The binder covers a patch of helix, strand and loop on a DNA primase/nucleoside triphosphatase C-terminal domain-containing protein from Arthrobacter sp. ISL-30. The patch combines a largely nonpolar helical face with polar and charged residues around it, and the binder is a nanobody of 114 residues.

Target sequence, possibly one domain of the protein: MSQSRFRKFLADCIEKDGDPSVGLTPDELYGVYTSWCLIQRLEPESAKAFWAGMRANGIGPHQVNHRIVCPTLRMRGPAAADYILASQPDLI

Starting nanobody: QVQLQESGGGLVQAGGSLRLSCAASGSLISNDVAGWYRQAPGKQREFVAISKKGFDYSAGSVKGRFTISRDNAKNTVYLQMNSLEPEDTAVYYCNVRKDGREYWGQGTQVTVSA

The predicted pose of the binder on its target:
Amino acid sequence: MSQSRFRKFLADCIEKDGDPSVGLTPDELYGVYTSWCLIQRLEPESAKAFWAGMRANGIGPHQVNHRIVCPTLRMRGPAAADYILASQPDLI
Amino acid sequence: QVQLQESGGGLVQAGGSLRLSCAASGSLISNDVAGWYRQAPGKQREFVAISKKGFDYSAGSVKGRFTISRDNAKNTVYLQMNSLEPEDTAVYYCNVRKDGREYWGQGTQVTVSA
Repeated sequence: MSQSRFRKFLADCIEKDGDPSVGLTPDELYGVYTSWCLIQRLEPESAKAFWAGMRANGIGPHQVNHRIVCPTLRMRGPAAADYILASQPDLI
Repeated sequence: QVQLQESGGGLVQAGGSLRLSCAASGSLISNDVAGWYRQAPGKQREFVAISKKGFDYSAGSVKGRFTISRDNAKNTVYLQMNSLEPEDTAVYYCNVRKDGREYWGQGTQVTVSA
């Protein structure tokens, strides 16, 4: 149930990139997930449940130099765009 | 503080191309959000394209025709506009979000004639 949702989220919104400088902060990854939920008309799982699901998919935060990131992940798709735009003023 | 200056707008015939530039006065790093927006007369400002490290995305209305790019060494953001249509006529604005702040340029006019 929750695992199926998280795998679909990852397939829709996240791609891997082997570049060691690539990564998403935990806030970025959860933020894209919540934007994806809005597009899907779903209520987001709690952060605790989300991170349990990410760990089950081999995704977790690591300290890389001076940053905490989920390495080798980059955003993709319209939910990522909505996430980035969410703090913008209305597009008028 | 970041100041943004757009250039490259003008008059072009339908089917033509333009490349807009946005020069930033401060350093841009790949994790900063850069974007292009446009506002036609009598309409609300609309999203055109955004770029953030590893993610470039164009709005559905211009998908396949407009491409955002950036050159961080020159602190410049670009919008390549191909297959222009009269409906693309608008003032185009550059936007940057850096360090919790949002900056806008003054805009550059693009006019597409039939």

On the target, the helix carries Pro78, Ala80, Ala81, Ile84 and Leu85, and leads into a loop with Ser87, Gln88 and Pro89. A strand presents Arg74 and Met75, with Val22 and Glu28 nearby. Residues are numbered sequentially along each chain, not by an antibody scheme. All structures and outcomes here are computed from predicted interfaces, not measured. Each mutant is built on, and compared with, the best design so far, called the reference.

Q: What does F55L do in the nanobody's CDR2?

A: The mutant ranks far lower. Phe55 lies against the target's Met75, Arg76, Ala80, Ala81 and Ile84, spanning strand and helix. With leucine, the model cannot place the binder reliably. Leucine is also hydrophobic, but probably lacks the breadth to cover this surface.

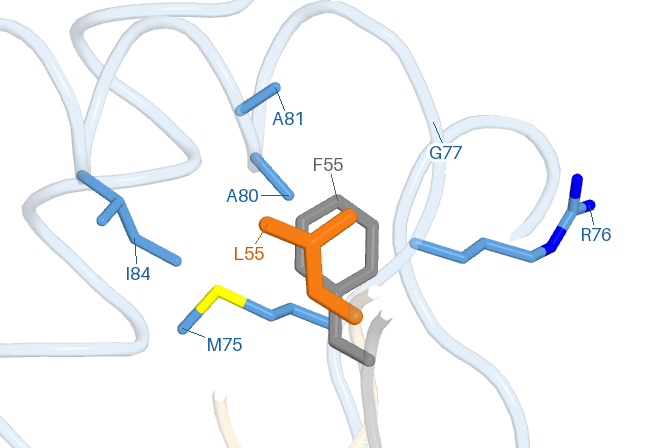
F55L near the target's Met75, Arg76, Ala80, Ala81 and Ile84, with the old side chain gray, the new one orange and target residues blue. Each close-up shows one of several predicted models, with close polar atoms joined by dashes; the text goes by what most predictions agree on, which may be fewer bonds.

Q: How does E102L, in CDR3, compare with the reference?

A: It is much less likely to bind, by the model. Glu102 only grazes the target's Gln88 and Pro89, yet the leucine mutant has no dependable pose. Such light contact does not explain so large a loss.

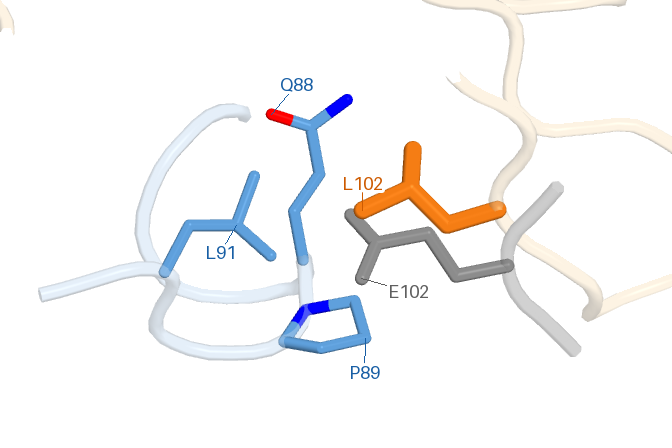
E102L beside the target's Gln88, Pro89 and Leu91.

Q: What follows from R97S, also in CDR3?

A: Predicted affinity stays about level, and the reference is kept. Arg97 hydrogen-bonds to the target's Ser87 and the backbone of Ile84, and rests against Ile84 and Gln88. Serine gives these up but forms a hydrogen bond to Gln88, which may compensate. A long, positive side chain does not seem essential here.

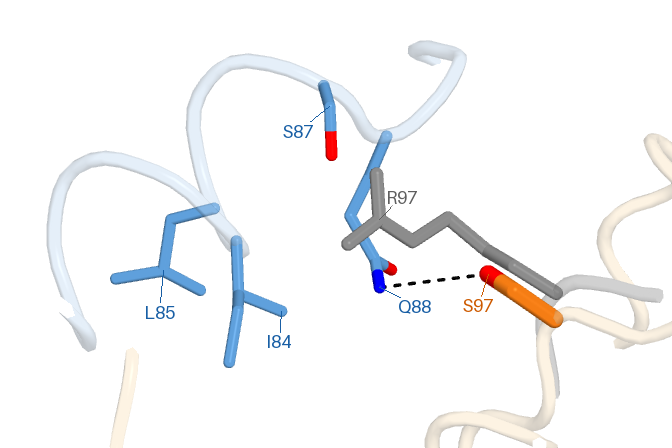
R97S with the target's Ile84, Leu85, Ser87 and Gln88.

Q: How does the CDR2 mutation Y57L fare?

A: The modelled interface deteriorates sharply. Tyr57 covers the target's Gly77, Pro78 and Ala81 at the start of the helix, while leucine leaves the docking uncertain. Glycine, proline and alanine offer a low surface that plausibly suits a flat ring better than a branched chain.

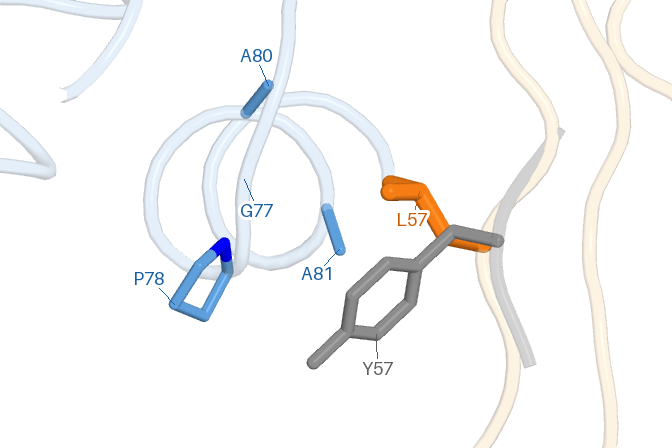
Y57L, laid onto the earlier design's pose, near the target's Gly77, Pro78, Ala80 and Ala81.

Q: What is the effect of K53Y in CDR2?

A: This mutant ranks worse. Lys53 sits near the target's Arg67, a pairing of like charges. Tyrosine removes that charge, but no convincing complex emerges. The bulky ring may be hard to accommodate, though the contacts do not establish this.

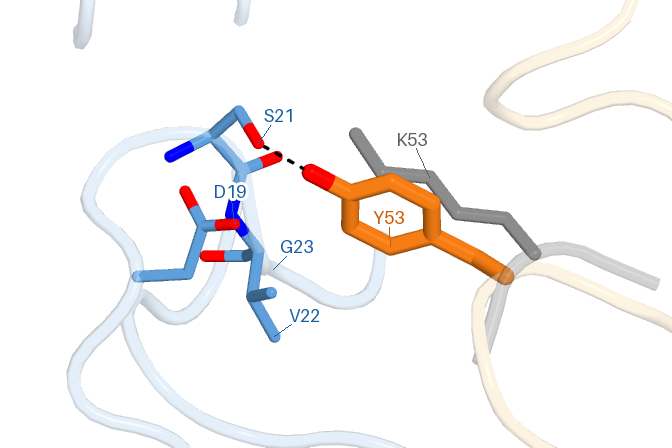
K53Y near the target's Asp19, Ser21, Val22 and Gly23.

Q: What happens with Y57E?

A: Predicted affinity falls steeply. The ring's contact with the target's Gly77, Pro78 and Ala81 gives way to an unreliable pose. Glutamate brings a charge to residues that have none to balance it, and probably covers them poorly.

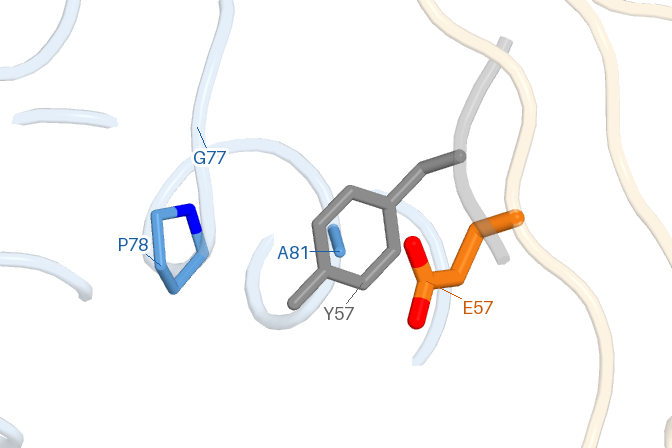
Y57E beside the target's Gly77, Pro78 and Ala81.

Q: How does Y57V compare?

A: It ranks far below the reference, and the model cannot settle on a placement. Valine is nonpolar, but presumably too short to lie across the target's Gly77, Pro78 and Ala81 as tyrosine does.

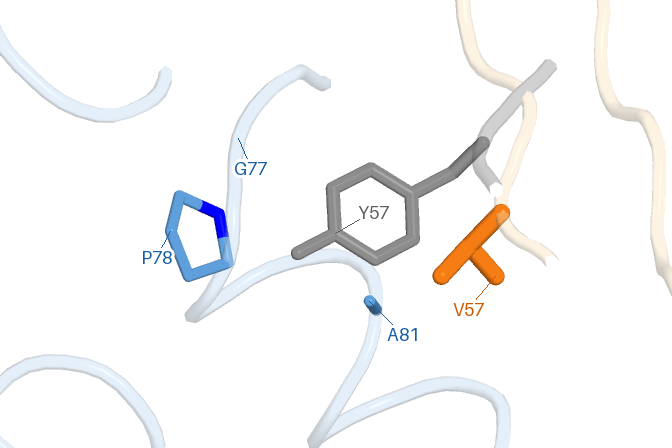
Y57V with the target's Gly77, Pro78 and Ala81.

Q: What does F55R do?

A: By the model, binding becomes much less likely. Phenylalanine's packing between the target's Met75 and the helix is lost along with any trustworthy pose. Arginine is large, but its flexible, charged chain seems a poor substitute for a nonpolar ring, particularly near the target's Arg74 and Arg76.

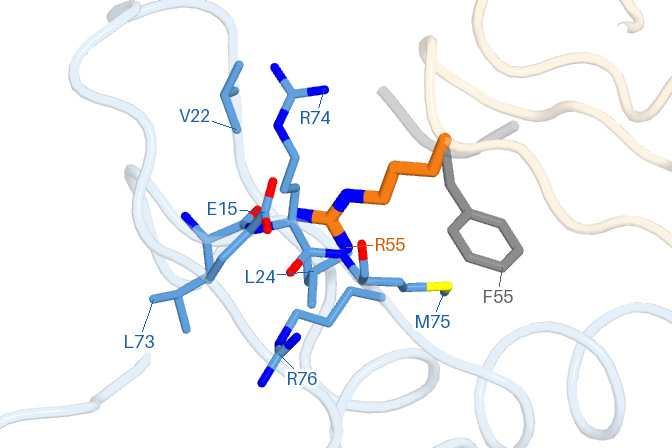
F55R, laid onto the earlier design's pose, near target residues including Leu73, Arg74, Met75 and Arg76.

Q: What comes of K53S?

A: The ranking hardly moves, so the reference stands. Serine removes the like charge near the target's Arg67 and just brushes Arg74. Elsewhere, the binder's Lys52 gains contact with Met75, while its Ile50 loses Leu85 and its Tyr57 loses Gly77. These shifts may cancel. Since serine is tolerated, the trouble with tyrosine here is unlikely to be the missing charge alone.

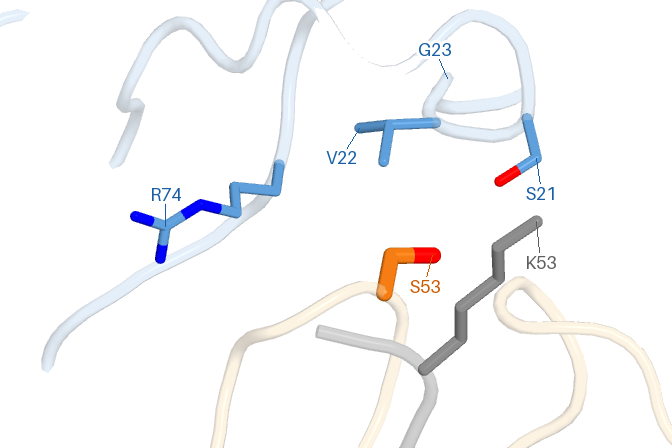
K53S near the target's Ser21, Val22, Gly23 and Arg74.

Q: How does E102I fare?

A: The mutant ranks lower. Glutamate's faint contact with the target's Gln88 and Pro89 is again replaced by an uncertain pose. Both hydrophobic replacements do poorly, so glutamate may help through its polarity or by supporting CDR3, but the contacts leave the cause open.

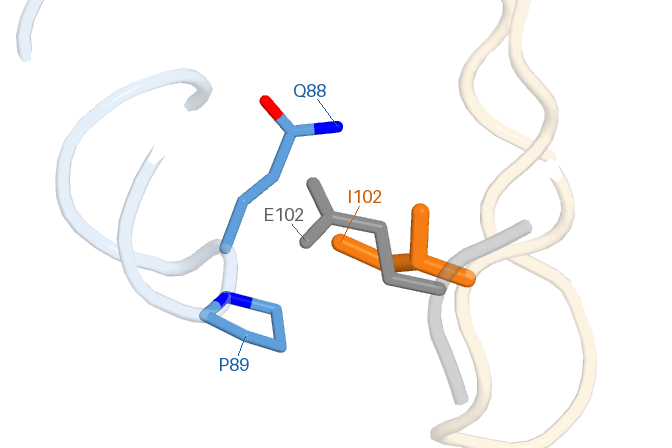
E102I beside the target's Gln88 and Pro89.

Q: What is the effect of F55V?

A: The modelled interface deteriorates badly, with no reliable docking. Valine is smaller still than leucine and probably cannot reach from the target's Met75 and Arg76 across to Ala80, Ala81 and Ile84, as the phenyl ring does.

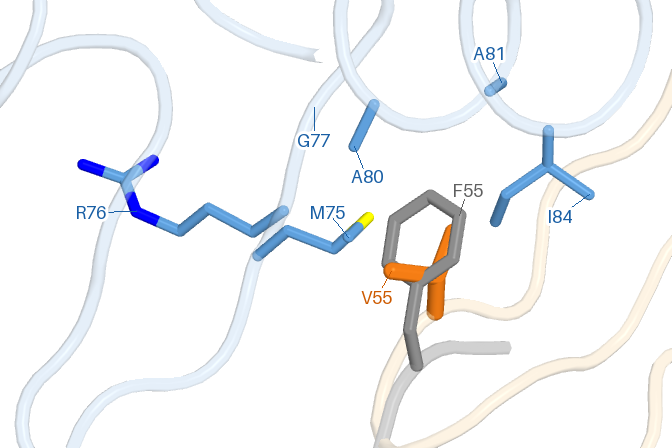
F55V with the target's Met75, Arg76, Ala80, Ala81 and Ile84.

Q: What follows from Y57N?

A: It ranks much worse, and the binder's position becomes doubtful. Asparagine is polar and neutral but offers little surface to the target's Gly77, Pro78 and Ala81. Nonpolar, charged and neutral polar replacements all lose ground, which points to the ring as the feature that matters.

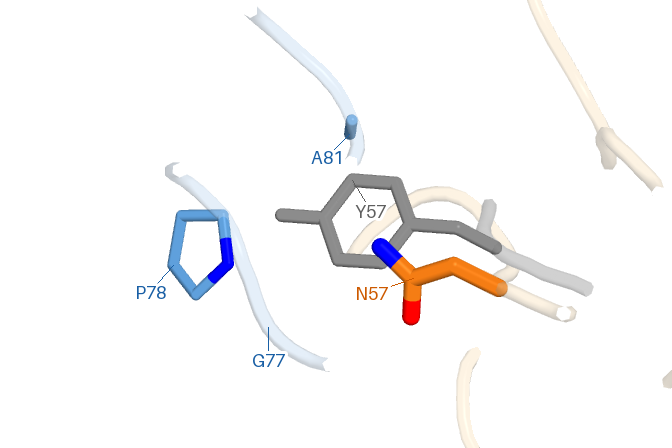
Y57N near the target's Gly77, Pro78 and Ala81.

Q: What does G54L do in CDR2?

A: Predicted affinity rises, and this mutant becomes the reference. Gly54 makes a backbone hydrogen bond to the target's Arg74, and Leu54 keeps it without adding a clear contact of its own. The binder's Arg97 gains a hydrogen bond to the backbone of Gln88. A side chain at position 54 may restrict the loop's flexibility and adjust how the nanobody sits, but the local contacts do not account for the gain.

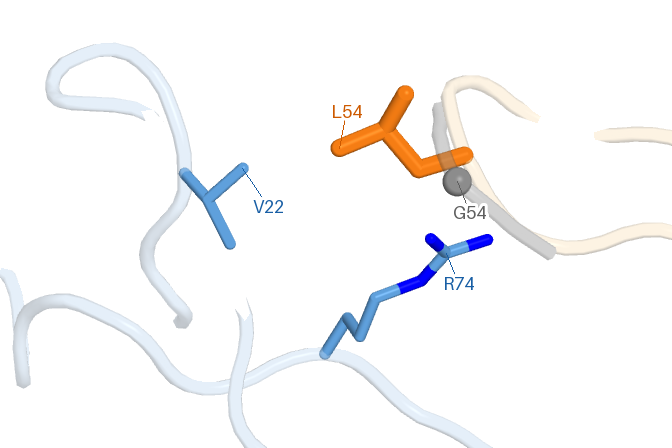
G54L beside the target's Val22 and Arg74.

Q: With Leu54 in place, how does V33S in CDR1 compare?

A: It ranks far lower. Val33 rests on the target's Ile84, and with serine the model finds no secure arrangement. A small hydroxyl-bearing side chain likely leaves this nonpolar residue poorly covered.

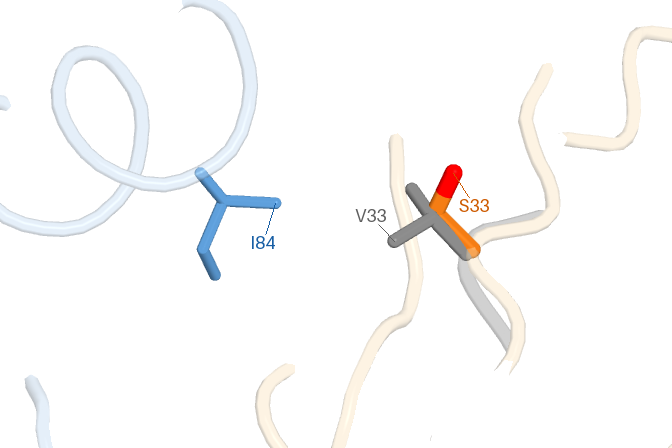
V33S, laid onto the earlier design's pose, next to the target's Ile84.

Q: What happens with Y57E on the Leu54 reference?

A: Predicted affinity drops heavily, as it does on the starting design. Tyr57 still lies over the target's Gly77, Pro78 and Ala81, and glutamate again yields no credible pose. Leu54 apparently cannot make up for the ring.

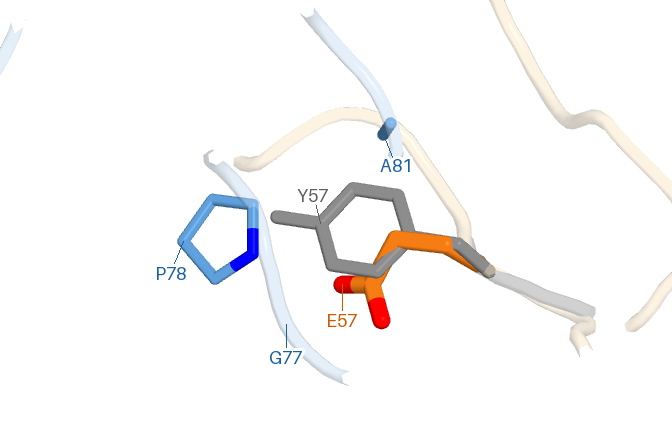
Y57E near the target's Gly77, Pro78 and Ala81.

Q: What comes of K52Y in CDR2?

A: The modelled interface improves, and the mutation is carried forward. In the reference, Lys52 only packs against the target's Ile84, without the salt bridge to Glu28 seen at the start. Tyr52 keeps Ile84, adds Met75 and hydrogen-bonds to Glu28. A nonpolar ring with a polar tip seems well suited to this mixed spot. The binder's Lys53 also gains a salt bridge with Glu28, while its Arg97 loses the bond to the Gln88 backbone.

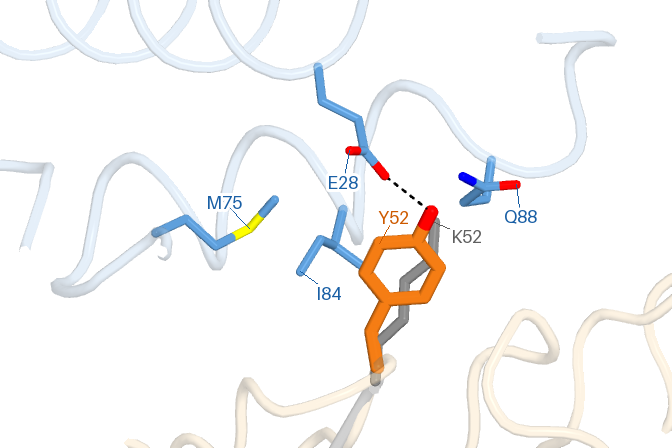
K52Y with the target's Glu28, Met75, Ile84 and Gln88.

Q: How does Y57L fare alongside Tyr52 and Leu54?

A: This mutant is far less likely to bind, according to the model. Exchanging the ring over the target's Gly77, Pro78 and Ala81 for leucine once more leaves the pose unresolved. The added contacts at position 52 do not appear to relax the need for Tyr57.

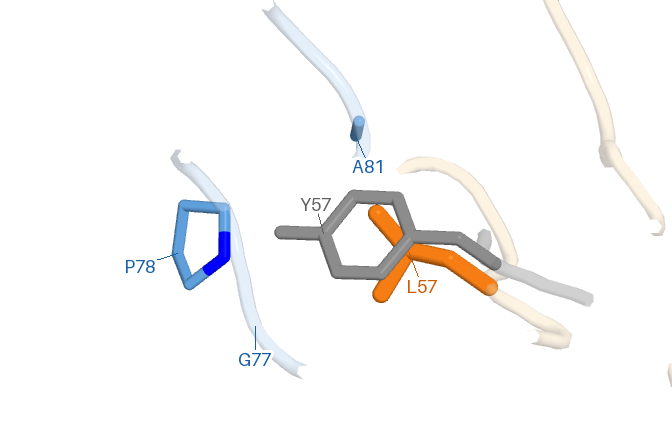
Y57L beside the target's Gly77, Pro78 and Ala81.

Q: What does F55L do on this same reference?

A: It ranks worse, although this time the complex holds a pose. Leu55 keeps the target's Met75, Arg76 and Ala80 but loses Ala81 and Ile84. The binder's Leu54 picks up Val22, which is not enough to offset the change. This supports the idea that phenylalanine's value lies in reaching along the helix.

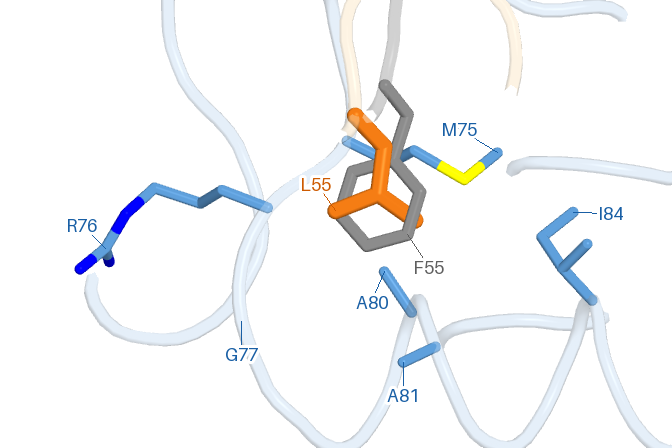
F55L near the target's Met75, Arg76, Ala80, Ala81 and Ile84.

Q: What is the effect of L54E?

A: The mutant ranks higher and becomes the reference. Glu54 keeps the backbone hydrogen bond to the target's Arg74 and now packs against both Arg74 and Val22. The binder's Tyr52 also gains packing on Glu28. A negative charge near arginine may help, but no salt bridge appears, so the added packing is the better-supported explanation.

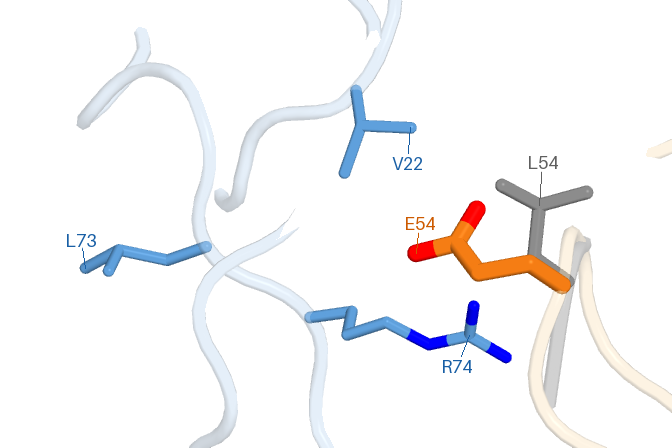
L54E with the target's Val22, Leu73 and Arg74.

The best design therefore carries Tyr52 and Glu54, the latter reached by way of leucine. It ranks far better than the start, although its predicted interface is only moderately confident.

Final nanobody: QVQLQESGGGLVQAGGSLRLSCAASGSLISNDVAGWYRQAPGKQREFVAISYKEFDYSAGSVKGRFTISRDNAKNTVYLQMNSLEPEDTAVYYCNVRKDGREYWGQGTQVTVSA

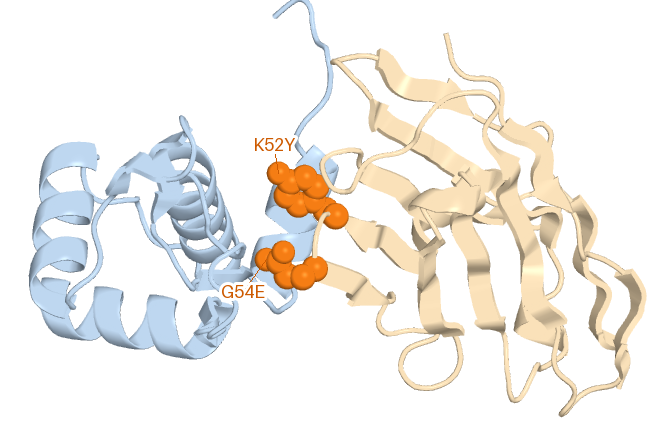
The whole final complex, with the target pale blue, the binder pale orange and the side chains that differ from the start as orange spheres.

The predictions favor broad, nonpolar cover for this target's helix. The binder's Phe55 spans Met75 to Ile84, and its Tyr57 lies over Gly77, Pro78 and Ala81. Every replacement tried at either position ranks lower, so the aromatic rings are best kept. Val33 supplies a hydrophobic partner for Ile84, where serine does poorly. The binder's Ile50 and Phe47 complete the cover of Ile84 and Leu85, though neither is tested.

Beside that core, the predictions favor side chains that combine packing with polarity: tyrosine at 52 to touch the target's Met75 and Ile84 and hydrogen-bond to Glu28, and glutamate at 54 to lie against Val22 and Arg74 while preserving the backbone bond. In the final design, the binder's Lys53 pairs with Glu28 and bonds to the Gly23 backbone, and its Arg97 engages the end of the helix and the following loop. Both positions tolerate serine, though only on the evidence of the starting design. The changes to avoid, by the model, are smaller or charged replacements for the rings at 55 and 57, serine at 33, tyrosine at 53, and leucine or isoleucine in place of Glu102.